# Nanobody variants against a cyanobacterial response regulator

The target is a Cyanobacteriota response regulator containing a CheY-like receiver domain and a GGDEF domain.

Target sequence, possibly only part of the protein: MSPSTVNCEPFATVEPETSPERLIQELAQLRLELEILQREKLDLEIMLENITEHADAIEVELRARNQDVQELNERLALANKELEQLASVDGLTGIANRRRFDMTLEREWKRLTRAQKPFSLILGDIDYFKRYNDTYGHQAGDYCLQKVCQACHACAKRATDLAARYGGEEIALILPDTDSIGAMYIAQEIRQRIRELNIKHEASPIGRTLSMSLGVATVIPHNRIQPTLLVNQADMALYQAKQNGRNRIILFDKSL

Starting nanobody, numbered sequentially along the chain: QWQLVESGGGLVQAGGSLRLSCTASGFTVSKYIVGWYRQTAGNEREWVAFIFDNGAIWYADSVEGRFTISRDNAKNTVYLQMNSLKPEDTAVYYCAALDQENVRSSSSTYWGQGTPVTVSS

Predicted complex (target, then binder):
């Protein structure tokens, strides 16, 4: 079988002037260049399409991962809220702890600073509680704390009020929007409820039943006063209650 | 309608005594927190002494040991015995009544008209 040979017209090498043969060769060259450029254009279009498809796939994966991160963040926020609630309650007494007291004091201080309303605090301490524990044992002391703290909690009736275990035998009440007369009324209610518990304290040098000493302070908050001033005033009043014989309420009042 | 009527104010020399009276009508004083505020010109009213419905009594530090509040339920009257008076005690004295619902709110305090007290040096 004879092989077939395909020949193209050679380009003209020597011409006197422009010839039809030279124009034909030039057209053939331009068509070849156009075909090469068209193929390169198509290759680039295919590459761009593939890059676009890859980018779309990455976007879908990024969107899915962003949803996963958002879901995880929502779960983390819920878990943190639950931990915050656990960290805000005293495990023995079931009332607010010191951390919740500090947070509530700061929040309500800012609110009452804007409202320019009185803000009261009651600090209380169980009289001769160390002797109570030494006499009746720590389980009896724990029961005593539970009953006393619940009685104090019952006096914090407004949603903005807080009863908290401030220390080992110390209880605090935050009383927003309450002047000194209102705070003294609540302090008397606390003393009455403690008396009604009728918890024997035979080792007490001041009576036969458990009692509390209470310090009360009231201020109108403003930006130049820190919340710790109110705490210090209530603590000074509580100290005076103890020094004056315990089982009493002292209202902090500035002498003029 | 509720009324509080103060009496017993006046002029007294330093070291002297006065007895203020607050007679209530329209309500029973023993069921309410009743007491005294005082006000000097240009200042807010300040509390002086109160007797609570449960019988508890509270005094401002500036008057403790010198003033005595008491209640006569038969006369529906609250008294403020003011002894060892000082020029700083010069003020208009107001009787005030609060119920348990209002003790924690300033918006519903019932006031008398006031009785002026002047302590000269």
């Amino acid at each position: 079988m004879s092989p077939s040979t395909v020949n193209c017209e050679p380009f003209a090498t020597v011409e006197p002037e422009t010839s039809p043969e030279r124009l034909i060769q030039e057209l053939a060259q331009l068509r070849l260049e156009l075909e090469i450029l068209q193929r390169e254009k198509l290759d680039l279009e295919i590459m761009l399409e593939n890059i676009t498809e890859h980018a779309d796939a990455i976007e879908v994966e990024l969107r899915a991962r962003n949803q996963d991160v958002q879901e995880l963040n929502e779960r983390l926020a819920l878990a943190n809220k639950e931990l915050e609630q656990l960290a805000s309650v005293d495990g023995l007494t079931g009332i607010a702890n010191r951390r919740r007291f500090d947070m509530t004091l700061e929040r309500e201080w800012k609110r009452l600073t804007r409202a320019q309303k009185p803000f009261s605090l009651i600090l209380g301490d169980i009289d001769y509680f160390k002797r109570y524990n030494d006499t009746y044992g720590h389980q009896a002391g724990d029961y005593c704390l539970q009953k006393v703290c619940q009685a104090c909690h019952a006096c914090a009736k407004r949603a903005t009020d807080l009863a908290a275990r401030y220390g080992g035998e110390e209880i605090a009440l935050i009383l927003p929007d309450t002047d000194s007369i209102g705070a003294m009324y609540i302090a008397q209610e606390i003393r009455q409820r403690i008396r009604e518990l009728n918890i024997k304290h035979e080792a007490s040098p001041i009576g036969r039943t458990l009692s509390m000493s209470l310090g009360v302070a009231t201020v109108i908050p403003h930006n130049r006063i820190q919340p710790t001033l109110l705490v210090n005033q209530a603590d000074m009043a509580l100290y005076q209650a103890k020094q004056n014989g315990r089982n009493r309420i002292i209202l902090f009042d500035k002498s003029l | 309608q509720w009324q509080l009527v103060e009496s017993g104010g006046g002029l007294v020399q330093a070291g002297g005594s006065l007895r203020l009276s607050c007679t209530a009508s329209g309500f029973t004083v023993s069921k309410y927190i009743v007491g005294w505020y005082r006000q000097t010109a240009g200042n807010e009213r300040e509390w002086v002494a109160f007797i609570f419905d449960n019988g508890a009594i509270w005094y401002a530090d500036s008057v403790e040991g010198r003033f005595t509040i008491s209640r006569d339920n038969a006369k529906n009257t609250v008294y403020l015995q003011m002894n060892s008076l000082k020029p700083e005690d010069t003020a208009v004295y107001y009787c005030a009544a609060l119920d348990q619902e209002n003790v924690r709110s300033s918006s519903s305090t019932y006031w008398g008209q006031g009785t002026p007290v002047t302590v000269s040096s």

All structures and outcomes here are computational predictions, and none is a laboratory measurement.

## W58S

W58, in the binder's CDR2, rests against target M184, Q188 and I249. With serine in its place, the candidate underperforms in silico, and the starting design remains the reference. No reliable binding pose emerges, probably because serine is too small and polar to cover this largely hydrophobic patch.

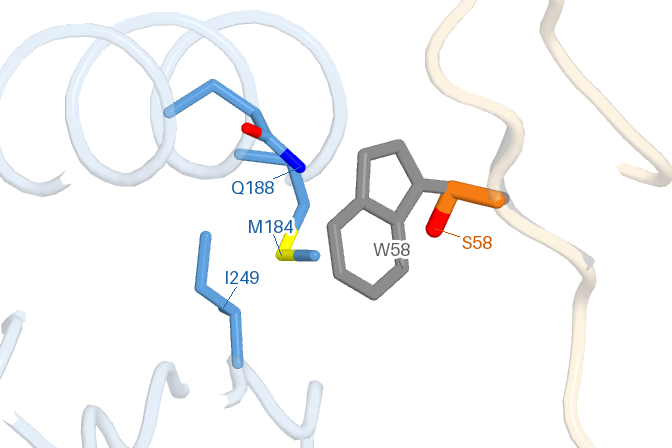
W58S laid onto the starting pose, with the old side chain in gray, the new one in orange and target M184, Q188 and I249 in blue. Dashes in these pictures mark polar contacts in a single prediction; some don't hold up in repeat predictions, and the text doesn't count them.

## R104P

In CDR3, R104 forms a salt bridge with target D161, hydrogen-bonds to T178 and touches I186. It also makes a backbone hydrogen bond with target R158, whose like charge lies close by. Proline here is disfavored by the calculation and is not kept. The binder cannot be placed with confidence, perhaps because proline restricts the loop and disrupts the backbone bond.

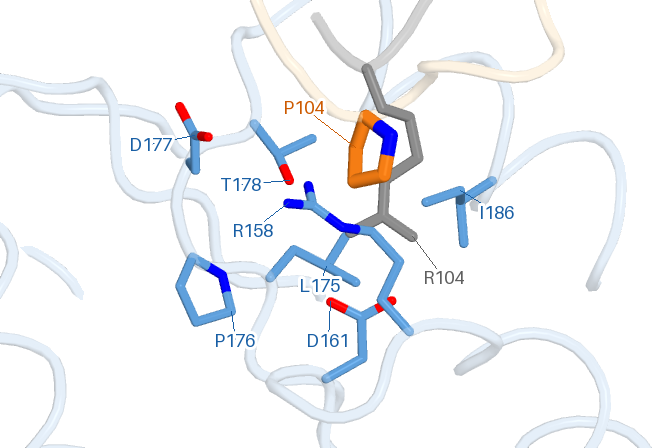
R104P near target R158, D161, T178 and I186.

## A56F

This mutation enlarges CDR2 residue A56, which touches target Q188, to phenylalanine. Predicted affinity is higher, and the candidate becomes the reference. F56 still contacts Q188, while binder W58 loses its contact with that residue. The ring plausibly covers more of the glutamine than a methyl group can.

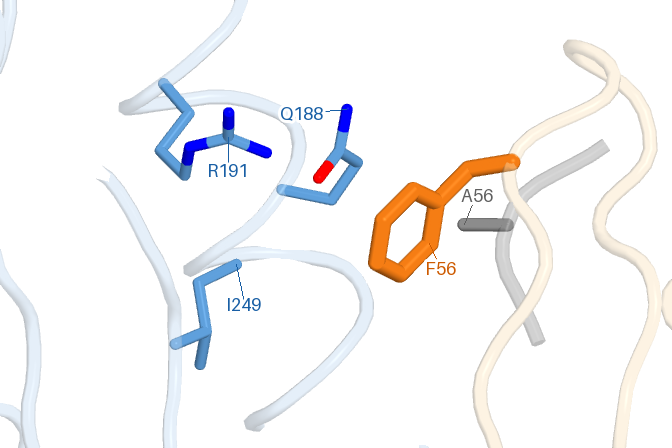
A56F with target Q188, R191 and I249.

## W58F

Binder W58 now lies against target M184, I249 and I250. The candidate with phenylalanine there outperforms the reference in silico and replaces it. F58 contacts M184, Q188 and I249, which suggests that a single ring fits better between the target's helix and strand while supplying the hydrophobic surface that serine lacks.

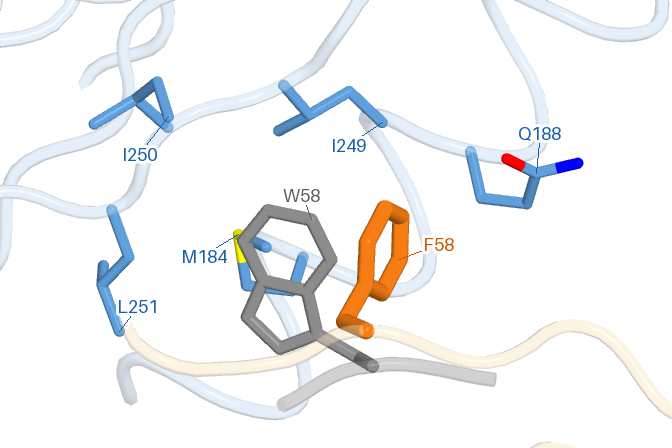
W58F beside target M184, Q188, I249 and I250.

## F56L

Leucine replaces binder F56, whose partner is target Q188. Predicted affinity is essentially unchanged, so F56 stays. L56 keeps the Q188 contact and binder F58 loses it. Elsewhere, binder I33 reaches target I181, and binder Y37 gains hydrogen bonds to target S180 and the I181 backbone. Position 56 apparently does not require an aromatic ring.

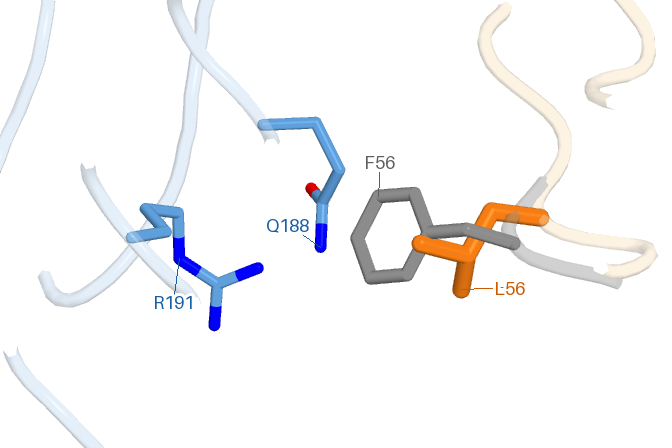
F56L next to target Q188 and R191.

## I33L

CDR1 residue I33, which leans on target Y185, is changed to its isomer leucine. The calculation has no clear preference, and I33 is retained. L33 also touches Y185, although binder F52 and F58 lose contact with target Q188, and F58 with I249 as well. Similar size and hydrophobicity probably account for the tolerance.

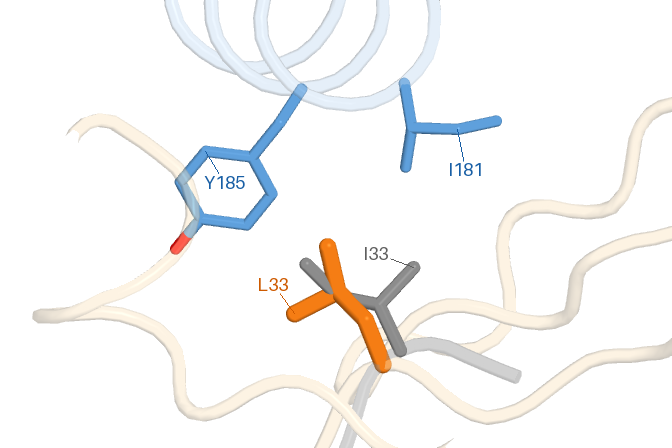
I33L with target I181 and Y185.

## F52W

Binder F52, in CDR2, spans M184, Y185 and Q188 on a target helix. Tryptophan at this position is strongly disfavored by the calculation, and the reference stands. The candidate has no dependable pose, so the cause is uncertain, but the larger indole may not fit so central a site.

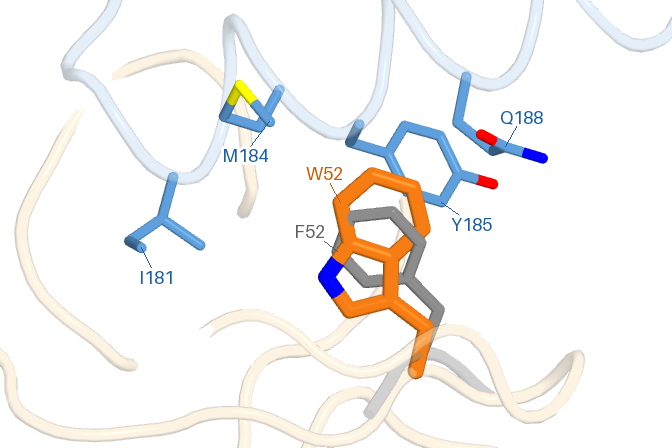
F52W facing target I181, M184, Y185 and Q188.

## F56W

Here tryptophan takes the place of binder F56 against target Q188. Predicted affinity is lower, and the mutation is dropped. W56 keeps Q188 and extends to target Q192, so the contacts alone do not explain the decline. The indole may exceed the size that this position comfortably holds.

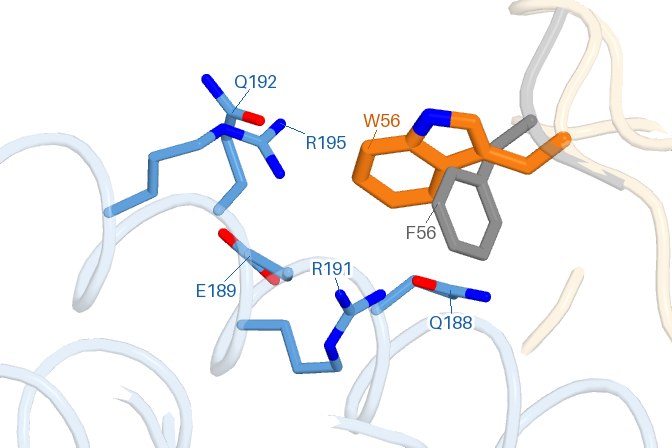
F56W among target Q188, E189, R191, Q192 and R195.

## Q100P

Q100 in CDR3 both touches and hydrogen-bonds to target Y185. Its mutation to proline is favored by the calculation and is carried forward. P100 sits against Y185 without the hydrogen bond, while binder F58 trades target Q188 and I249 for I181. Proline rings often stack well on aromatic side chains, and a stiffer loop may also help.

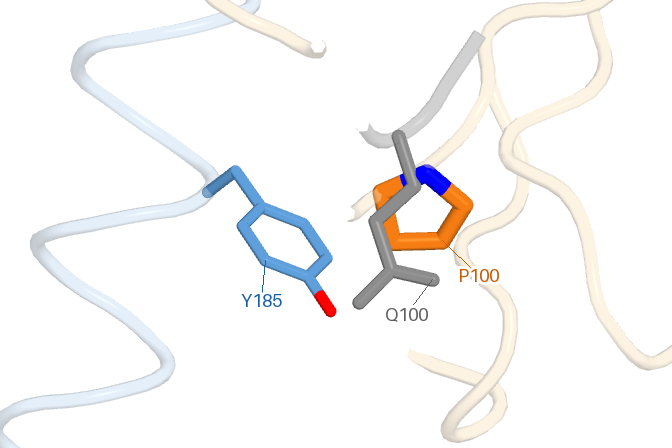
Q100P beside target Y185.

## I33Y

Tyrosine is substituted for binder I33, another neighbor of target Y185. This candidate underperforms in silico by a wide margin and is set aside. Its placement on the target is unresolved. Since leucine is tolerated, the likely problem is the bulk or the hydroxyl of tyrosine in a space suited to an aliphatic group.

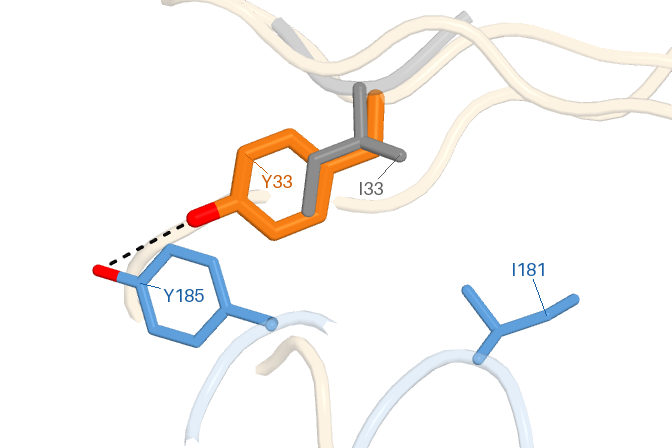
I33Y near target I181 and Y185.

## D53Y

In the reference, CDR2 residue D53 contacts target Y185 and forms a hydrogen bond with it. Changing it to tyrosine gives much lower predicted affinity, so aspartate remains. Y53 still touches Y185, but the hydrogen bond is gone. A short carboxylate is probably better placed to accept a bond from the target's hydroxyl.

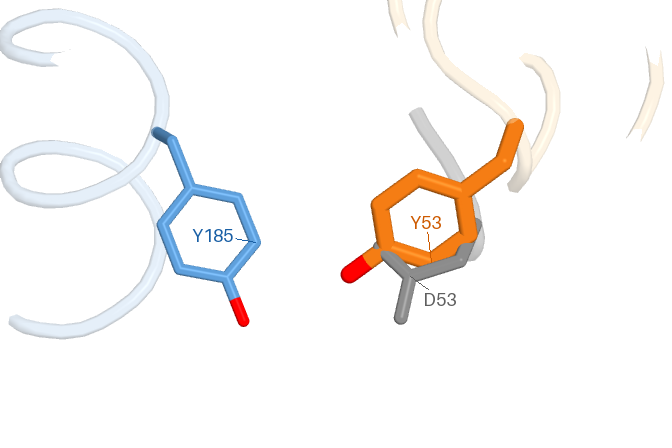
D53Y with target Y185.

## D53I

The same binder aspartate, hydrogen-bonded to target Y185, is mutated to isoleucine. The calculation heavily disfavors this candidate, leaving the reference as it is. No trustworthy pose is found. Isoleucine's side chain cannot hydrogen-bond, and together the two substitutions suggest that nonpolar contact cannot replace the polar interaction.

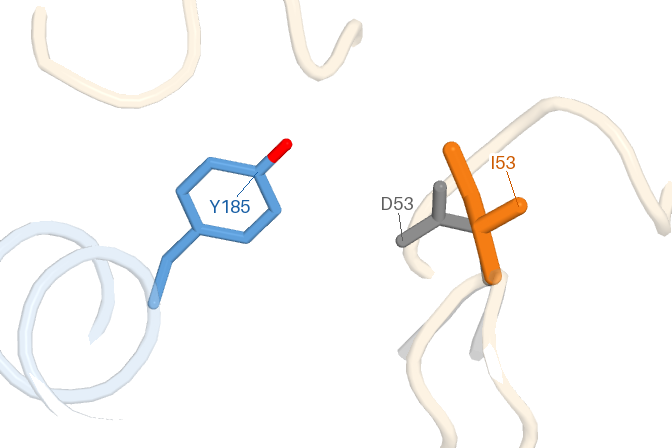
D53I alongside target Y185.

## R104S

Serine replaces binder R104, which has a salt bridge to target D161, a hydrogen bond to T178, contact with I186 and a backbone hydrogen bond with the similarly charged R158. The candidate outperforms in silico and becomes the new reference.

S104 retains only the contact and backbone bond with R158, and the pose shifts. Binder Y37 gains hydrogen bonds to target S180 and the I181 backbone, and binder I33 meets I181 as W47 and F58 leave it. Binder D61 also no longer lies close to the negative charge of target D253. Relief of charge repulsion and the new bonds may outweigh the lost salt bridge. Unlike proline, serine keeps an ordinary backbone amide.

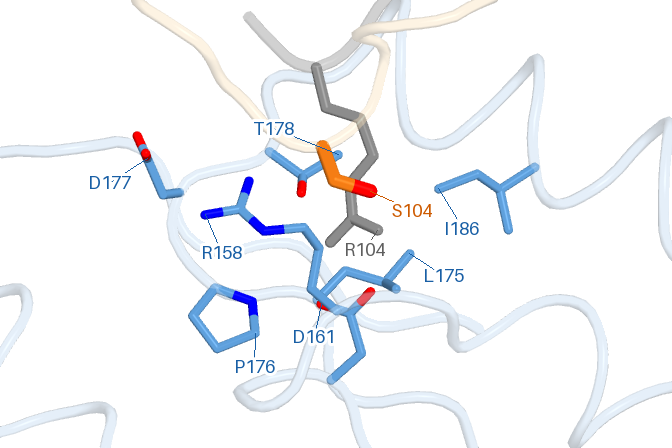
R104S near target R158, D161, T178 and I186.

## F58W

Binder F58, now against target M184, Q188 and I249, is returned to tryptophan. Predicted affinity is far lower, and F58 is kept. W58 holds M184 and I249 but not Q188. The hydrogen bonds from binder Y37 disappear, binder W47 replaces I33 on target I181, and binder D53 adds contact with target Y185. The larger ring seems to push the binder out of its shifted pose, consistent with the earlier preference for phenylalanine.

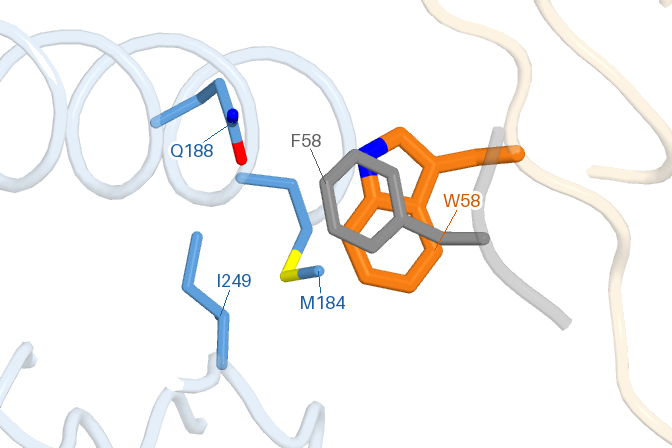
F58W against target M184, Q188 and I249.

## V103P

V103 in CDR3 covers target G182, Y185 and I186. A proline there performs on a par with the reference in silico and is not adopted. P103 touches the same residues, so either compact, nonpolar side chain appears to serve.

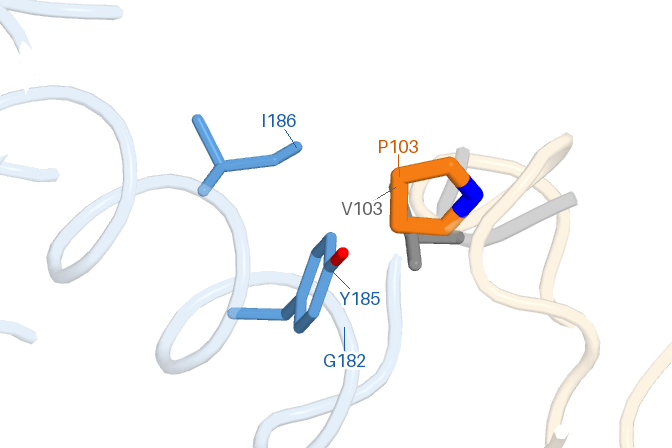
V103P with target G182, Y185 and I186.

## A56F, W58F, Q100P and R104S together

The best design in the series carries these four mutations. Its predicted affinity is far higher than that of the starting nanobody, and its interface is modelled with confidence.

Final sequence: QWQLVESGGGLVQAGGSLRLSCTASGFTVSKYIVGWYRQTAGNEREWVAFIFDNGFIFYADSVEGRFTISRDNAKNTVYLQMNSLKPEDTAVYYCAALDPENVSSSSSTYWGQGTPVTVSS

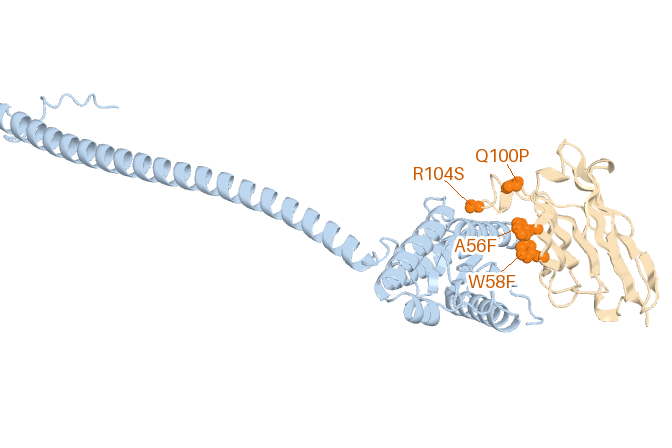
The final complex, with the target in pale blue, the binder in pale orange and the side chains that differ from the start as orange spheres.

## What the predictions favor against this target

The predictions favor closely fitted hydrophobic coverage of the target helix bearing I181, M184, Y185 and Q188, and of nearby strand residues I249 and L251. Phenylalanine is preferred to tryptophan at binder positions 52, 56 and 58. Leucine does about as well at 56, whereas alanine at 56 and serine at 58 appear too small.

Around target Y185, the favored binder residues are isoleucine or leucine at 33, proline at 100, valine or proline at 103, and a hydrogen-bonding aspartate at 53. Next to target R158, position 104 does best with a small, neutral serine that preserves the backbone bond.

Binder W47 and F50 add nonpolar contact, while Y37, S106 and T109 hydrogen-bond to target S180, D177 and D179, respectively, although no mutation tests these positions. The calculations argue against tryptophan at the three CDR2 sites tried, tyrosine at 33, tyrosine or isoleucine at 53, and proline at 104.